# Reading a nanobody interface on a Bacillus 8-oxo-dGTP diphosphatase

Target, a Bacillus 8-oxo-dGTP diphosphatase or one domain of it: MTIPSYKLSVAICVLNKKGEILLVKNKIRGWEFPGGYVDYGETIGEAAVREVKEETGTDIRLTRFLGFEQNIEKQTLISIFEGVHLRGELKKSNETLDVGYFSETLAQQKITRPVYKERIRRCLNPAMIPFSIYYINN

Starting binder, a nanobody: EVQLQASGGGLVQAGGSLRLSCAASRSLDDLFFMGWYRQAPGKQRELVASILMNGRTSYPDSVKGRFAISRDNAENTVYLQMNSLKPEDTAVYYCNTFLEGERDFWGQGTQVTVSS

Co-folded model of the target and the binder:
Amino acid sequence: MTIPSYKLSVAICVLNKKGEILLVKNKIRGWEFPGGYVDYGETIGEAAVREVKEETGTDIRLTRFLGFEQNIEKQTLISIFEGVHLRGELKKSNETLDVGYFSETLAQQKITRPVYKERIRRCLNPAMIPFSIYYINN
Amino acid sequence: EVQLQASGGGLVQAGGSLRLSCAASRSLDDLFFMGWYRQAPGKQRELVASILMNGRTSYPDSVKGRFAISRDNAENTVYLQMNSLKPEDTAVYYCNTFLEGERDFWGQGTQVTVSS
Repeated sequence: MTIPSYKLSVAICVLNKKGEILLVKNKIRGWEFPGGYVDYGETIGEAAVREVKEETGTDIRLTRFLGFEQNIEKQTLISIFEGVHLRGELKKSNETLDVGYFSETLAQQKITRPVYKERIRRCLNPAMIPFSIYYINN
Repeated sequence: EVQLQASGGGLVQAGGSLRLSCAASRSLDDLFFMGWYRQAPGKQRELVASILMNGRTSYPDSVKGRFAISRDNAENTVYLQMNSLKPEDTAVYYCNTFLEGERDFWGQGTQVTVSS
């Protein structure tokens, strides 16, 4: 008998001095927040900082927990954080097609998946934080 | 370089209030992030309040509703209003900022002690 398990991941709403949002372009999913799985032996917050550094070259400071998203089909719980840009020049990783900071308006134009568009809206609205939402697939 | 001068700590009874001040050597209009951290003996430093250049504030649940960060650009000073203080808030409090491309700048700690 095995105990059911969910994958744990993070996604980070990173803001810079101009109020722009950091996005990475995934080959399949398109533009999205930087993020990834939490490795064994690290905290969720450590994973958030590590993933942003690996995918974008950026050092960040986490400032706030924003909420959870549950992807039921992929059996994944996604912990969403706010972070602020500390230092580093943007560099895409070999796993991403592009990286950049965008205004909310431009980010909404670049993002193709409705779930990711709604994610930005929730993350930027203090009245909606913290949130706990789910979706069947994305 | 940014020099930060923190003040306002002290001894207070549970339920009381204190206001911490952090004076910066640069205009706050140049500082994207200002934060207050605290460190209790044997624990890691934790962020308890932050304020961004555009006024956005953030707090962990442990202090939300009790602490309020604010800024006074004319005085180049950031304040932390701490209300309904608990013994668990006892710590050395540090203010912090950074400049893009540089390391963090920290003020000297100011001790806050909350007696039961």

The site lay mostly on target strands, where nonpolar L15, V84 and L86 sat among charged R61, R64, E82 and R87, with K17 on a nearby loop. Numbering is sequential along each chain and follows no antibody scheme.

All structures and binding effects here are model predictions, and experiments might show otherwise. Each round made changes to the binder in the reference, the best design so far, which was initially the starting nanobody.

## 1. F98Q

The binder's F98, in CDR3, rested against target H85 and L86. With glutamine there, the binder was predicted to be looser than the reference.

The variant had no reliable pose, so its contacts were unknown. In this sequence background, glutamine may not have made up for the ring's packing.

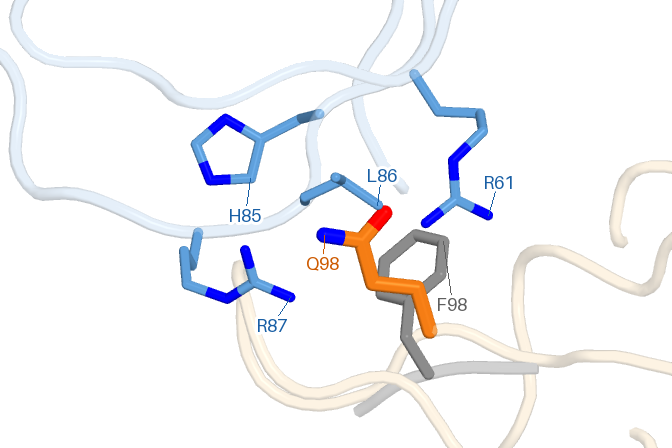
F98Q laid onto the reference pose near target R61, H85, L86 and R87, with the old side chain gray, the new one orange and target residues blue. The close-ups each come from a single predicted structure, whose polar contacts are dashed; the text goes by what most predictions agree on, which may be fewer bonds.

## 2. F32M + F98Q

F98Q was paired with a change at CDR1's F32, which lay against target L15, N16, K17 and V84. In predicted binding, the advantage went to the reference.

Again the binder could not be placed with confidence. Methionine at 32 did not rescue the glutamine variant.

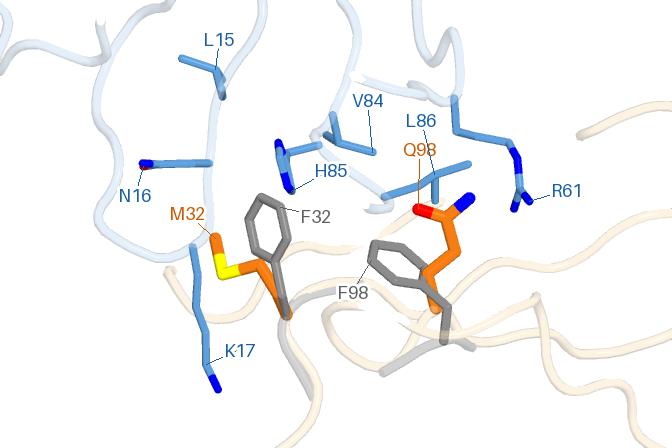
F32M + F98Q laid onto the reference pose, with target L15, K17, V84 and L86.

## 3. M53V + S58N + E102S

In CDR2, M53 touched target K17, while S58 contacted target T63 and R64 and hydrogen-bonded to E82. CDR3's E102 only grazed target R87. The variant's modelled grip was looser than before.

No dependable pose emerged, and the loss could not be assigned to any one change.

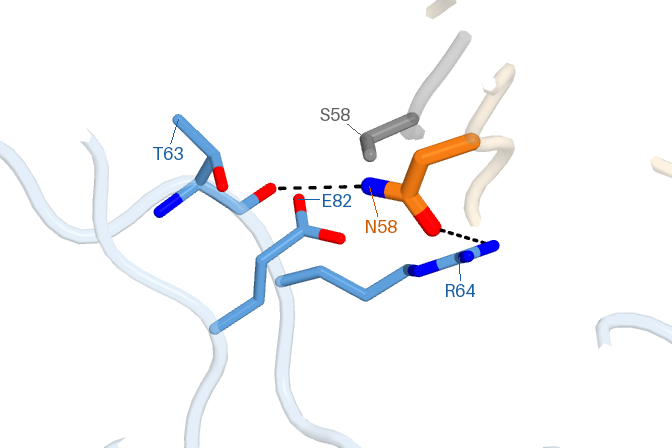
S58N with target T63, R64 and E82.

## 4. R56Y + S58E

CDR2's R56 lay against target E82, formed a salt bridge with it and hydrogen-bonded to the backbone of C123, though it sat near the like charge of target R64. S58 also bonded to that E82. The pair was predicted to loosen binding.

The pose was uncertain. Removing a positive charge and adding a negative one beside the target's glutamate may have been unfavorable.

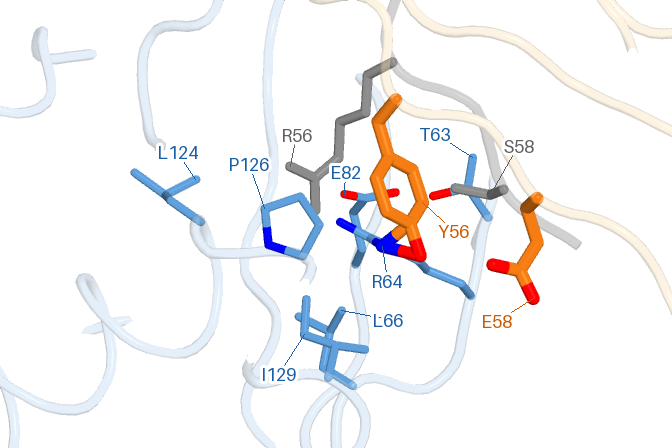
R56Y + S58E with target R64, L66, E82 and L124.

## 5. F32M + G55D + S58N

F32 covered the target's L15, N16, K17 and V84, CDR2's G55 had no lasting contact, and S58 bonded to target E82. Against the reference, the variant held a large predicted advantage and became the new reference.

M32 kept the phenylalanine's partners except L15. N58 lay against target R64 and hydrogen-bonded to it, while D55 found no steady partner. Elsewhere, binder N54 reached target G19 and binder F98 reached R61, as binder Y37 and N96 lost their bonds to that arginine. An amide suits an arginine neighbor, so N58 may have helped, but no change was isolated.

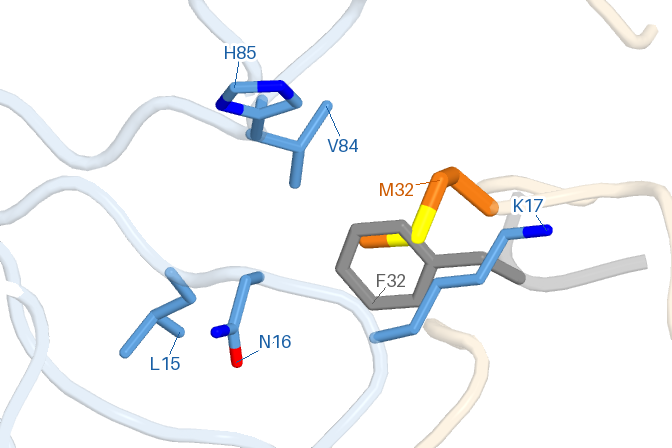
F32M with target L15, N16, K17, V84 and H85.

## 6. R56Q + L99Y + D104E

R56 still linked target E82 and C123. In CDR3, L99 brushed target L86, and D104 formed a salt bridge with target R61. The computed grip was far looser than before.

There was no trustworthy pose. Glutamine cannot form a salt bridge, which offered one explanation, although either CDR3 change could have contributed.

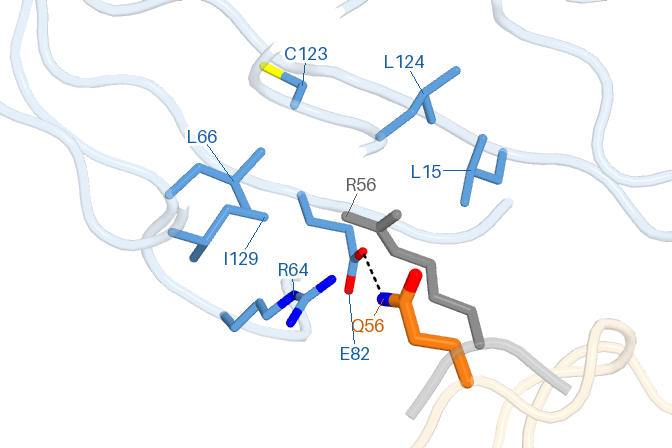
R56Q with target R64, E82 and C123.

## 7. F33Y + T57A + N58I

CDR1's F33 leaned on target T63, CDR2's T57 barely reached target R64, and N58 hydrogen-bonded to that arginine. This binder was predicted to be much looser than the reference.

Its placement was unresolved. Isoleucine has no side-chain hydrogen-bond acceptor, making position 58 a plausible, unproven cause.

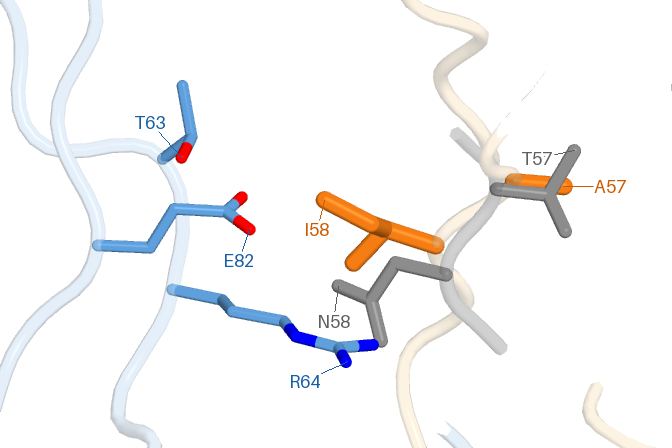
N58I + T57A with target T63, R64 and E82.

## 8. D30I + N54L + R56T

CDR1's D30 skimmed target K17, CDR2's N54 touched target G19, and R56 held target E82 and C123. The predicted advantage went heavily to the reference.

No convincing pose was found. Threonine is short and neutral and probably could not replace the arginine's bonds, but the other changes also removed polar groups.

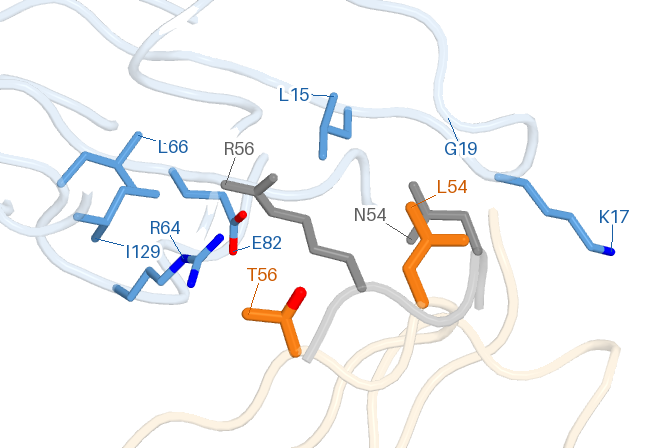
R56T + N54L with target K17, G19, R64 and E82.

## 9. L52I + M53V

These CDR2 neighbors touched the target at V84 and K17, respectively. The variant's modelled grip was tighter than before, and it became the reference.

I52 contacted target E82 as well as V84, and V53 settled against target L15 and G19. Binder N54 gained hydrogen bonds to the target's G19 backbone and E104, while binder R56 traded packing on E82 for packing on L15. The branched side chains may have fitted this largely nonpolar patch better, though the credit belonged to the pair.

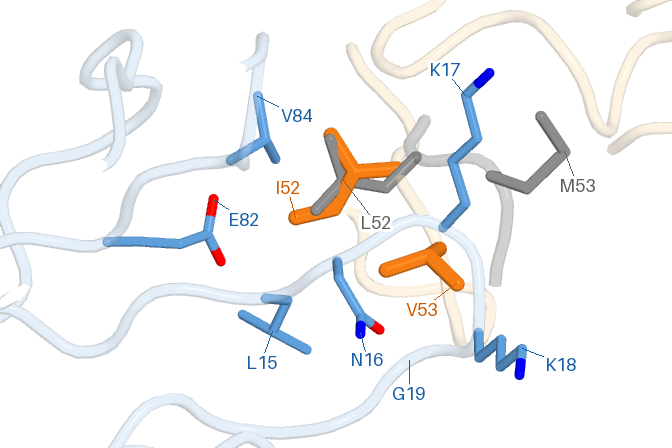
L52I + M53V with target L15, K17, G19, E82 and V84.

## 10. I52S + T57I + N58R

I52 rested on target E82 and V84. T57, through its backbone, and N58 both hydrogen-bonded to target R64. Binding was predicted to be far looser than the reference's.

The model gave no assured pose. Serine offers little nonpolar surface, and arginine at 58 would bring like charge toward the target's R64; either could have hurt.

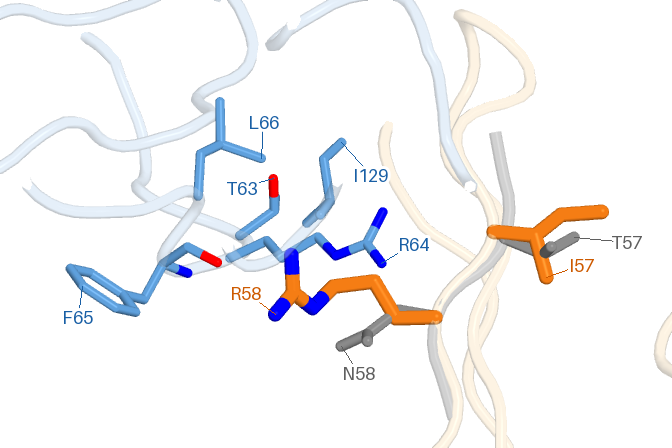
N58R + T57I laid onto the reference pose, with target T63, R64 and L66.

## 11. D29S + R56L

CDR1's D29 barely met target K17. R56 touched target L15 and kept its bonds to E82 and C123. In computed binding, the reference had the advantage.

S29 remained marginal, while L56 lay against target L124 and P126, and binder N54 lost its bond to target E104. With little altered at 29, the likely cause was that nonpolar packing did not repay the arginine's salt bridge and backbone bond.

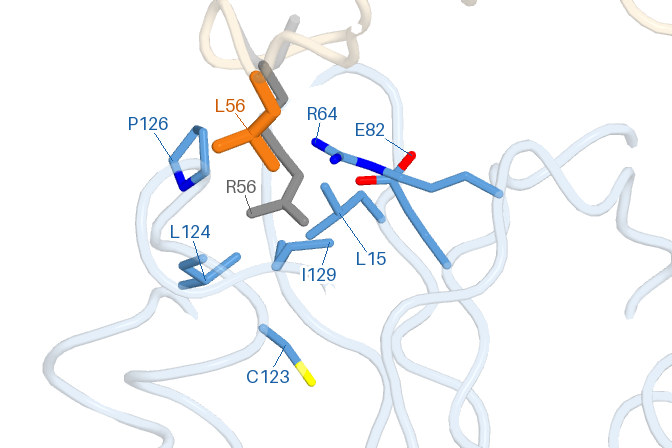
R56L with target E82, C123, L124 and P126.

## 12. I52T

I52, against target E82 and V84, was changed alone. The predicted grip was looser than before.

T52 touched target T63 instead, and binder V53 left target L15 and G19. Binder N54 moved its backbone bonding from target G19 to N16 and K17. Threonine is branched like isoleucine but smaller and polar, suggesting that this position needed nonpolar bulk against the target's V84.

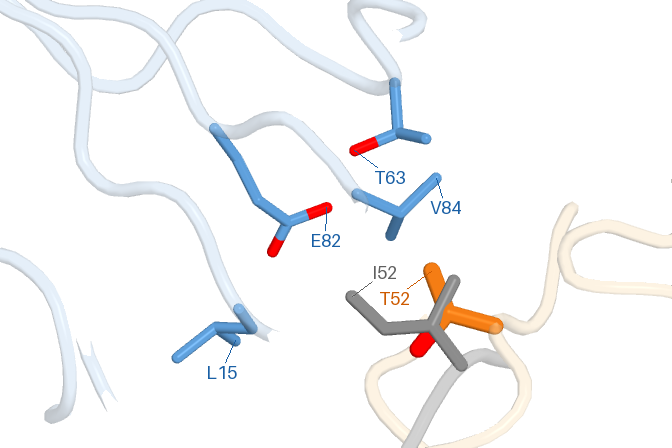
I52T with target L15, T63, E82 and V84.

## 13. V53G + E100P

V53 sat on target L15 and G19. CDR3's E100 formed a salt bridge with target K17, touched L86 and bonded through its backbone to R87. The binder was predicted to be much looser than the reference.

Its pose stayed uncertain. Glycine removes the packing side chain, while proline removes both a charge and a backbone NH, so either change could have been costly.

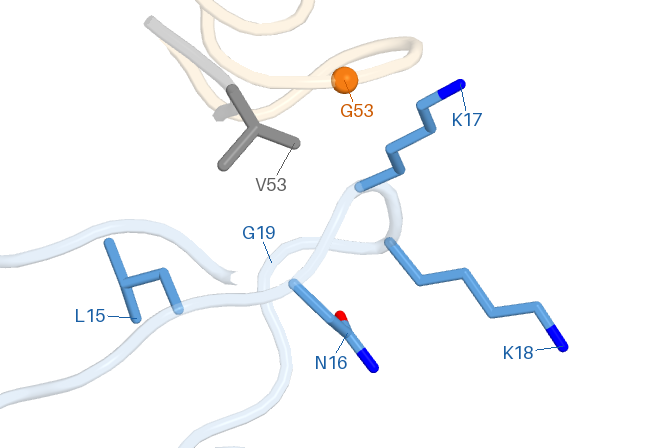
V53G with target L15, K17 and G19.

## 14. F98D + L99I

F98 now lay across target R61, V84 and L86, and L99 only brushed L86. The reference had a large predicted advantage.

D98 formed a salt bridge with target R61 and still touched L86, but lost V84, and I99 had no steady contact. Binder V53 and N54 let go of target G19. The new salt bridge did not secure a gain, perhaps because a charged group is costly to shield from water beside the target's leucine. The change at 99 may also have mattered.

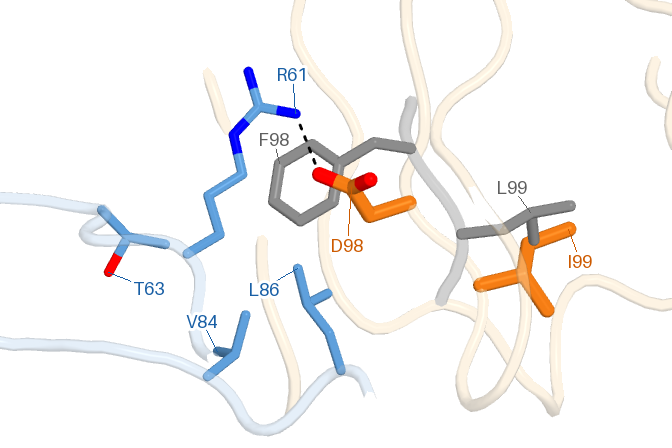
F98D + L99I with target R61, T63, V84 and L86.

## 15. V53F + T57K + N58Q

V53 contacted target L15 and G19, while T57's backbone and N58 bonded to target R64. The modelled grip was far looser than before.

No pose could be trusted. A ring at 53 may have crowded the site, lysine brought positive charge near the target's R64, and glutamine lengthened the amide's reach. Their effects could not be separated.

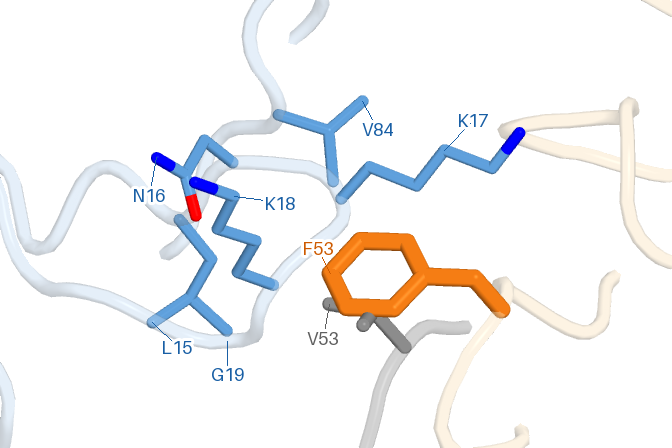
V53F with target L15, K17, G19 and V84.

## 16. F98Q

F98, lying on target R61, V84 and L86, was changed to glutamine in the current reference. The binder was predicted to be tighter and became the new reference.

Q98 hydrogen-bonded to target R61 and packed against both R61 and L86. Binder M32, F33 and I52 gained contacts with target H85, R61 and T63, respectively. Binder V53 and N54 lost target G19, as in round 14, so that contact appeared dispensable.

The same change had been predicted to hurt in round 1. The intervening changes had brought residue 98 against the target's R61, which probably gave a neutral amide a partner it previously lacked.

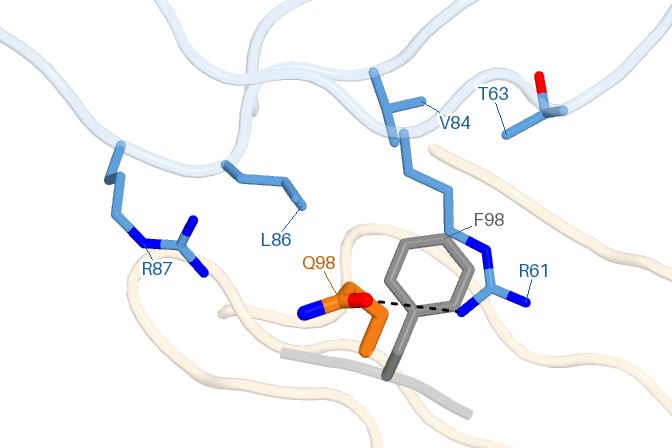
F98Q with target R61, V84, L86 and R87.

## 17. N58L

N58 lay against target R64 and hydrogen-bonded to it. In predicted binding, the advantage went strongly to the reference.

L58 kept the packing but lost the bond, and gains elsewhere, binder V53 on target G19 and a salt bridge from binder D104 to target R61, did not compensate. Leucine is close to asparagine in size, so this single change pointed to the importance of the polar group.

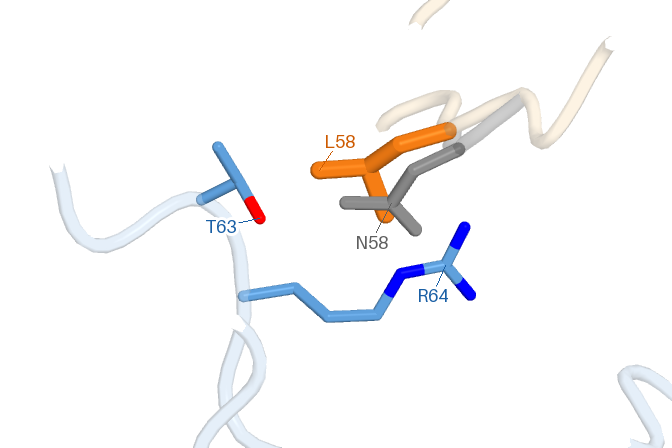
N58L with target T63 and R64.

## What the target wants

The best design came from round 16 and carried F32M + L52I + M53V + G55D + S58N + F98Q. It had a confidently modelled interface and was predicted to bind far better than the start.

Its sequence: EVQLQASGGGLVQAGGSLRLSCAASRSLDDLMFMGWYRQAPGKQRELVASIIVNDRTNYPDSVKGRFAISRDNAENTVYLQMNSLKPEDTAVYYCNTQLEGERDFWGQGTQVTVSS

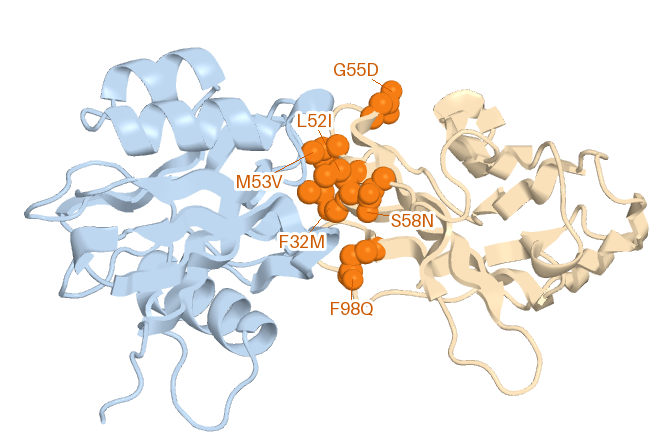
The whole final complex, with the target pale blue, the binder pale orange and side chains that differ from the start as orange spheres.

The predictions favored nonpolar cover for the target's L15 and V84, supplied by binder M32, I52 and V53. Isoleucine at 52 clearly outdid threonine. Methionine at 32 and valine at 53 succeeded only alongside other changes, so their individual value remained uncertain.

Around that patch, the predictions favored matched polar partners. Binder N58 offered an amide to target R64. Binder Q98 did the same for target R61, joined by binder Y37 and N96, but helped only in the later background. Binder R56 linked target E82 and the C123 backbone, and every variant replacing it fared worse, although each carried other changes too.

The predictions argued against a nonpolar residue at binder 58, a small polar one at 52 and giving up arginine at 56. With less certainty, they also disfavored glycine or a large ring at 53, aspartate at 98 and added positive charge near the target's R64.